The target was a bacterial antitoxin.

Target sequence: MVDVDLIKKKLVQLREYKKQINEFKNITLNQYTNDWKTQRTIERTLQIMVESCLDIANHIISDSSFRLPNNSADTFRILSENKILPNKLMNELIRMVQFRNFIVHNYERIDGSIVTNILKKKLIVFDKFSLQIIKYLKFK

Starting minibinder sequence: QLEGLSPEEREAAIKEIKKEYLELAKEILGNGEDLSEEEKEEYQKEPEKIAQEAAEEYVLGKQ

Computed backbone of the complex, before any changes:
């Protein structure tokens, strides 16, 4: 059985992370590139936000006895298969997993323009995710 | 179940369920005060859209 109070707390925490990262929403590429402390803060905060979505999704998968995910991106595919996430949002979240995987592997410096684009145009994905999870919790 | 509801009763149920969803979404996500101007245009309709679709699915048995 899904623990509604636990997932609500995780959604509130995700909102708090988004409030924090919004301080950097209008950072320029030059500002991002020239400040390693800001780079680390932004990258780590975005990583934590993606991991929070994965954690919430994994709780739902486990409590609902859905099929087991093969990898992190598959977690969101399972939610879409079960009509918890629309396909468009699933694909946006999978792109966020790809971003998180690139940061974690640390093979090359990420292109700063990818980060600034996420901050300017893509943070809404986390709000959309939260709205769909709230729908699931209310109507499951 | 919701079987046997009149058309009027179904409309009232949809309205109440939408209200419950929107209140929960506001409790967790706030009033959108954290949104940029760009996000406000895209996001402001999303909670209402989701609430309407979910309430109709629940009351009318669609999908």
């Amino acid at each position: 059985m899904v623990d509604v109070d636990l997932i609500k707390k995780k959604l509130v925490q995700l909102r708090e992370y988004k409030k924090q990262i919004n301080e950097f929403k209008n950072i320029t590429l030059n500002q991002y590139t020239n400040d390693w402390k800001t780079q680390r803060t932004i990258e780590r905060t975005l990583q934590i936000m993606v991991e929070s979505c994965l954690d919430i999704a994994n709780h739902i998968i486990s409590d609902s006895s859905f099929r087991l995910p093969n990898n992190s991106a598959d977690t969101f595919r399972i939610l879409s298969e079960n009509k918890i996430l629309p396909n468009k949002l699933m694909n946006e979240l999978i792109r966020m997993v790809q971003f998180r995987n690139f940061i974690v592997h640390n093979y090359e410096r990420i292109d700063g323009s990818i980060v600034t684009n996420i901050l300017k145009k893509k943070l809404i994905v986390f709000d959309k995710f939260s709205l769909q999870i709230i729908k699931y919790l209310k109507f499951k | 179940q919701l079987e046997g509801l009149s058309p009027e009763e179904r409309e009232a149920a949809i309205k109440e369920i939408k209200k419950e969803y929107l209140e929960l979404a506001k409790e967790i996500l706030g009033n959108g005060e954290d949104l940029s101007e760009e996000e406000k245009e895209e996001y402001q309709k999303e909670p209402e859209k989701i609430a309407q679709e979910a309430a109709e699915e629940y009351v009318l048995g669609k999908q």

All structures and binding effects described here were computed rather than measured.

## Variant 1: L29V

Following L29V, the complex showed severely impaired predicted binding. The binder's L29, in helix 1, had packed against target S130, L131 and I134, while its backbone hydrogen-bonded to target R15. Valine is shorter and branches nearer the backbone, but the variant had no reliable pose to reveal the cause.

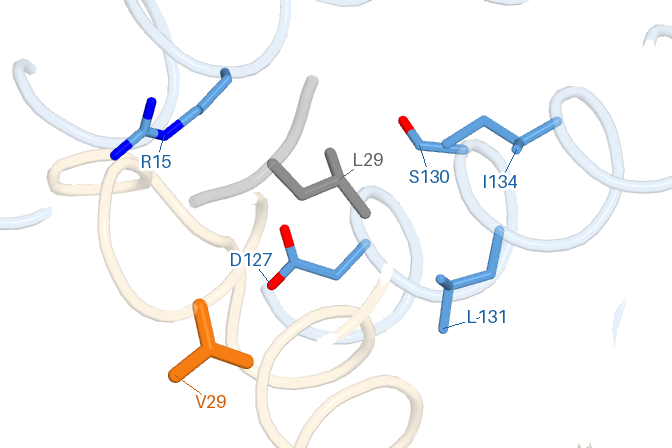
L29V overlaid on the earlier pose near target R15, S130, L131 and I134, with the old side chain gray, the new one orange and target residues blue. Each close-up shows one of several predicted models, with close polar atoms joined by dashes; the text follows the consensus of the predictions, so the two can differ.

## Variant 2: I50V

The outcome of I50V was a large loss of predicted binding. In binder helix 2, I50 had rested against target L131 and K135. Removing one methyl group left the binder without a dependable placement, a result the original contacts alone did not explain.

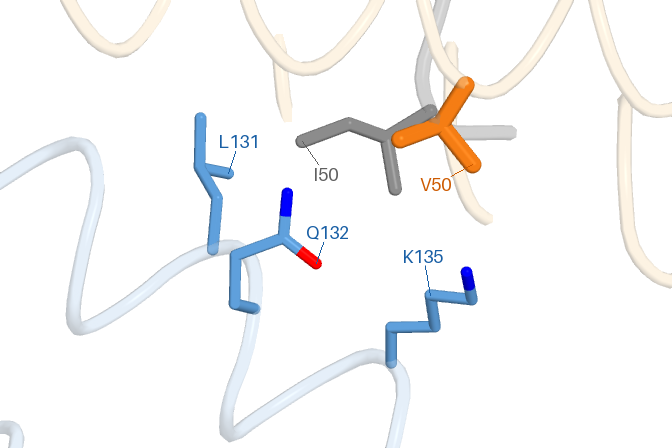
I50V overlaid on the earlier pose near target L131, Q132 and K135.

## Variant 3: E39Q

Predicted binding with E39Q worsened. The binder's E39, in helix 2, had formed salt bridges with target K18 and K25 and packed against I124, though it lay near the like-charged D127. Neutral glutamine only grazed the surface around target K120, apparently giving up the bridges with little in return. The starting design remained the baseline.

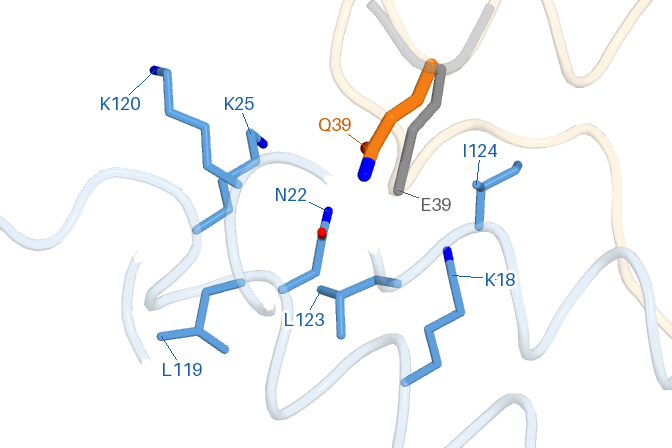
E39Q with target K18, K25, K120 and I124.

## Variant 4: E39L + K40R + I50T

Following E39L + K40R + I50T, modelled binding was impaired. In helix 2, L39 exchanged the salt bridges for packing against target K121 and I124, and position 40 made no lasting contact before or after. T50 still met target L131 and K135 but placed a polar hydroxyl by a hydrophobic patch. That may have been costly, although no mutation was isolated.

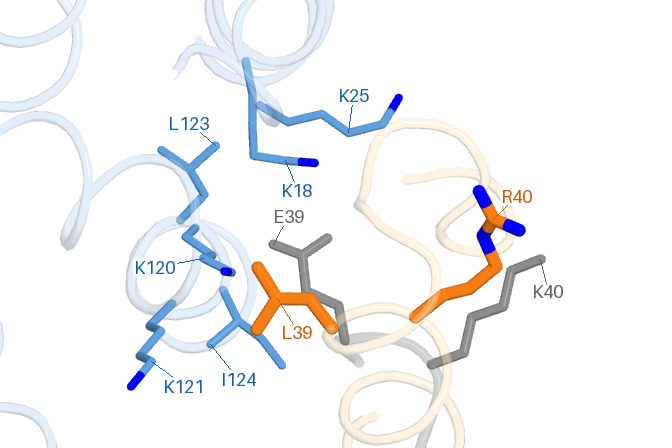
E39L and K40R with target K18, K25, K121 and I124.

## Variant 5: L24P + D34R + E46F

The outcome of L24P + D34R + E46F was a steep drop in predicted binding, with no trustworthy pose. Binder L24 had packed against target K8 and I134, and E46 against L131. Proline could have disrupted helix 1, while arginine in the loop replaced D34's salt bridge to target R15 with possible repulsion.

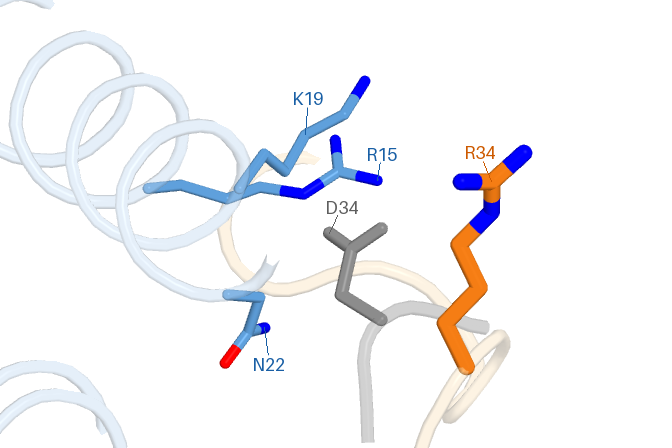
D34R overlaid on the earlier pose near target R15, K19 and N22.

## Variant 6: E20L + Y21F + A25G

Computed binding with E20L + Y21F + A25G worsened greatly, and the binder's position became uncertain. These helix 1 mutations removed the charge that paired E20 with target K138 and the hydroxyl through which Y21 could hydrogen-bond to the backbone of target L131. Binder A25 had hardly contacted the target, but glycine may have loosened the helix.

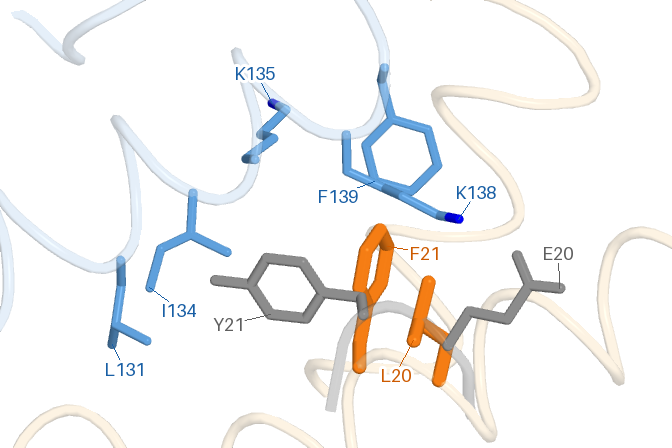
Y21F and E20L overlaid on the earlier pose near target L131, I134, K135, K138 and F139.

## Variant 7: I28A + L29D + Y43P

Following I28A + L29D + Y43P, predicted binding was badly impaired, and no reliable complex emerged. Binder I28 had packed against target K8, L11 and I134, and Y43 against I124, D127 and L131. Shrinking I28, putting a charge at L29's largely hydrophobic site and inserting proline into helix 2 were all plausible causes.

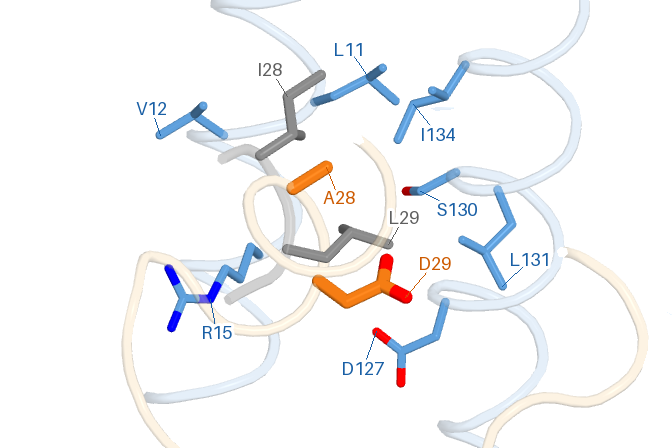
I28A and L29D overlaid on the earlier pose near target L11, R15, L131 and I134.

## Variant 8: I17A

The outcome of I17A was a gain in predicted binding. In binder helix 1, alanine packed against target F139 just as isoleucine had. The larger side chain therefore seemed unnecessary, though the contacts did not explain the gain. This variant became the baseline.

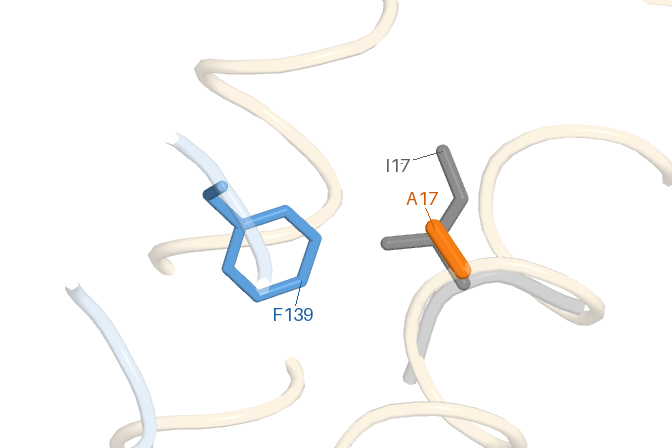
I17A with target F139.

## Variant 9: E27R + L29V + E39L

Modelled binding with E27R + L29V + E39L improved, and all three mutations were carried forward. Binder position 27 traded its salt bridge with target K8 for a backbone hydrogen bond to R15. V29 kept its own backbone bond to R15, and its packing shifted from target I134 toward D127. L39 lay against target K121 and I124, while binder E42 and E46 gained packing on I124 and K128, respectively.

L29V had fared poorly alone, and E39L in another combination. Their effects thus seemed to depend on the surrounding sequence, and no single mutation could be credited.

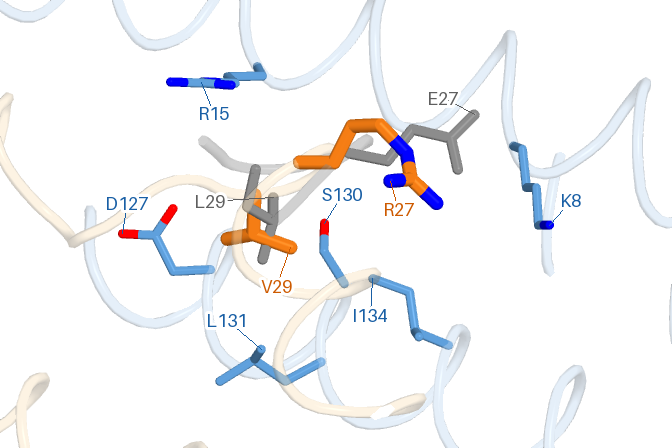
L29V and E27R with target K8, R15, D127, S130, L131 and I134.

## Variant 10: I28Y + L35E + A54Q

Following I28Y + L35E + A54Q, the complex showed much weaker predicted binding and no dependable pose. Tyrosine may have crowded binder I28's site by target L11 and I134, and glutamine could have done the same where A54 met target K135 and F139. Glutamate also put a charge where the loop's L35 had packed against target I124.

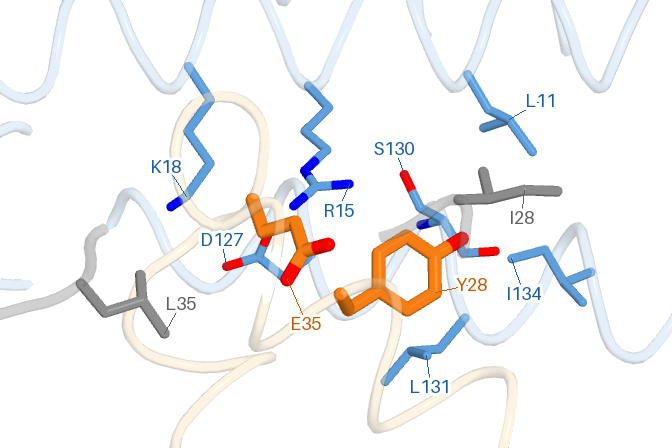
I28Y and L35E overlaid on the earlier pose near target L11, R15, K18 and I134.

## Variant 11: E37D

The outcome of E37D was no real change in computed binding. Neither acidic side chain at this helix 2 position made steady contact with the target, which probably explained the tolerance. The baseline kept E37.

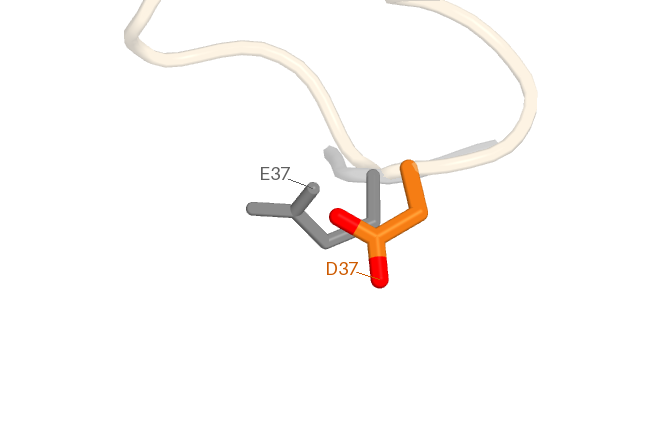
E37D, with no target residue close enough to be drawn.

## Variant 12: K40R + P47L + I50V

Predicted binding with K40R + P47L + I50V improved, making this the new baseline. Binder R40 had no steady target contact, L47 packed against target L131 as proline had, and V50 retained L131 and K135. Farther along helix 2, E53 and E57 gained salt bridges to target K135, and E57 packed against F139. In helix 1, A17 and Y21 lost their packing on target F139, and E20 its packing on K138.

Replacing proline may have let helix 2 settle differently, accommodating a valine that had been unfavorable alone, but P47L was never tested separately.

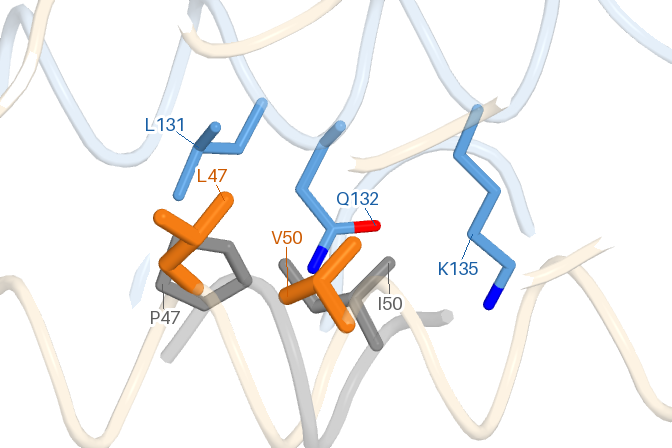
I50V and P47L with target L131, Q132 and K135.

## Variant 13: I28L

Following I28L, modelled binding was essentially unchanged. Leucine kept the packing against target K8 and I134 but lost L11, V12 and the backbone hydrogen bond to R15. A hydrophobic side chain of the same size apparently sufficed. The baseline retained I28.

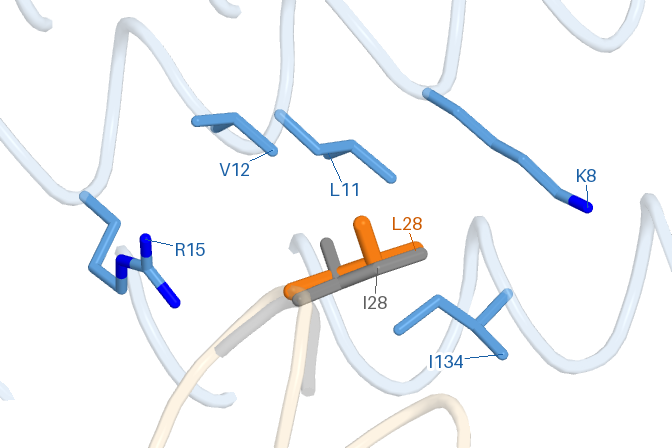
I28L with target K8, L11, V12, R15 and I134.

## Variant 14: G30Q + L39R + E42K

The outcome of G30Q + L39R + E42K was a large predicted loss of binding, with no reliable placement. Binder L39 had packed against target K121, and E42 had formed a salt bridge with K128, so both new positive charges risked repulsion. G30 had only brushed target R15, but replacing it may have strained the loop.

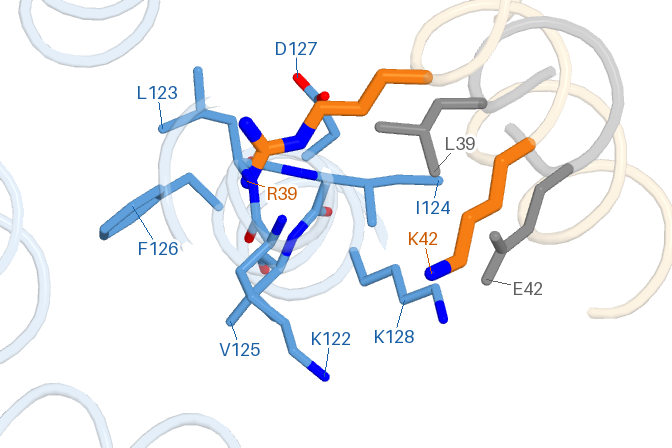
E42K and L39R overlaid on the earlier pose near target I124, D127 and K128.

## Variant 15: S36D

Computed binding with S36D held. Like serine, aspartate in the binder's loop only grazed target K25, so the added charge yielded no salt bridge. Binder L39 also lost its packing against target K121. The mutation was not kept.

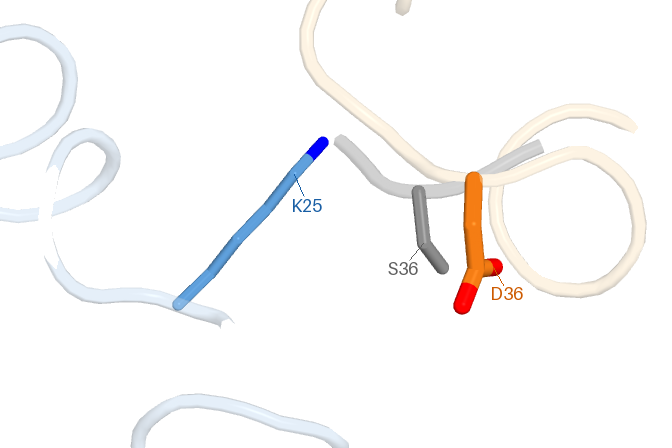
S36D with target K25.

## Variant 16: E20D

Following E20D, predicted binding stayed about the same. The shorter aspartate in helix 1 gave up the salt bridge to target K138, while binder E46 gained packing against target L131. That bridge seemed dispensable in this setting, though the baseline kept E20.

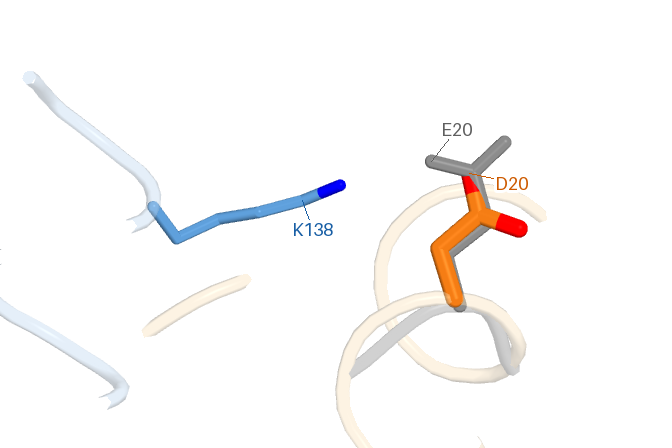
E20D with target K138.

## Variant 17: G30D + D34G + K62W

The outcome of G30D + D34G + K62W was a sharp fall in predicted binding, leaving no credible pose. Binder D34 had packed against target N22 and made backbone hydrogen bonds to N22 and K25. Moving the glycine from position 30 to 34 may have reshaped this loop. Binder K62 had made no lasting contact, and the tryptophan's role was unclear.

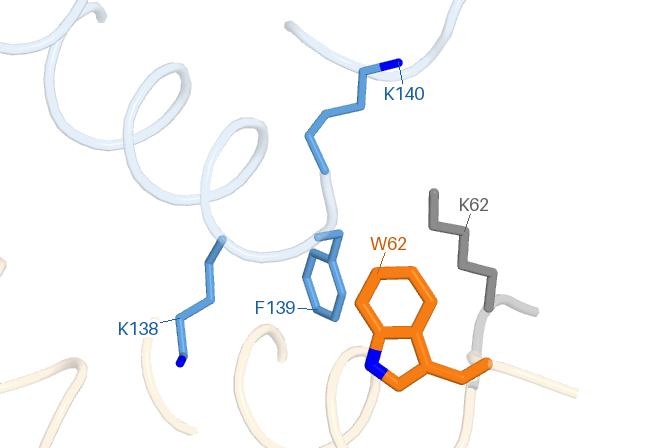
K62W overlaid on the earlier pose near target K138, F139 and K140.

## What the predictions favored

The best design was variant 12, carrying I17A + E27R + L29V + E39L + K40R + P47L + I50V. Its predicted binding was far better than that of the starting design, and its interface was modelled with confidence.

Final sequence: QLEGLSPEEREAAIKEAKKEYLELAKRIVGNGEDLSEELREEYQKELEKVAQEAAEEYVLGKQ

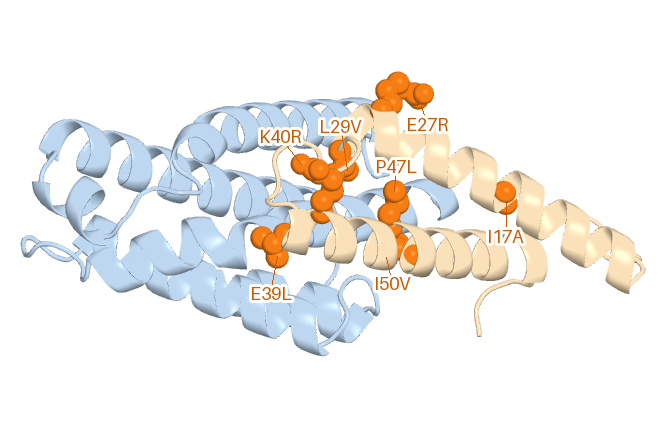
The final complex, with the target pale blue, the binder pale orange and side chains that differ from the start shown as orange spheres.

The predictions favored hydrophobic coverage of target I124, L131, I134 and F139. Binder helix 1 supplied L24, isoleucine or leucine at 28, and Y21, which also hydrogen-bonded to the target backbone. The loop supplied L35, and helix 2 supplied Y43, L47, V50 and Y58, with the small A54 against target K135. Alanine was preferred to isoleucine at binder position 17, whereas V29, L39 and V50 were favored only in particular combinations.

Around this core, acidic side chains suited the target's lysines, with binder E42 pairing with K128, and E53 and E57 with K135. The backbones of binder R27 and I28 engaged target R15, and that of D34 engaged N22 and K25.

The predictions argued against helical prolines at binder positions 24 and 43, positive charges at 34, 39 and 42, charged or much larger residues at the packed positions 28, 29, 35 and 54, and replacement of G30. These changes were tested only in groups, so each warning remained an inference.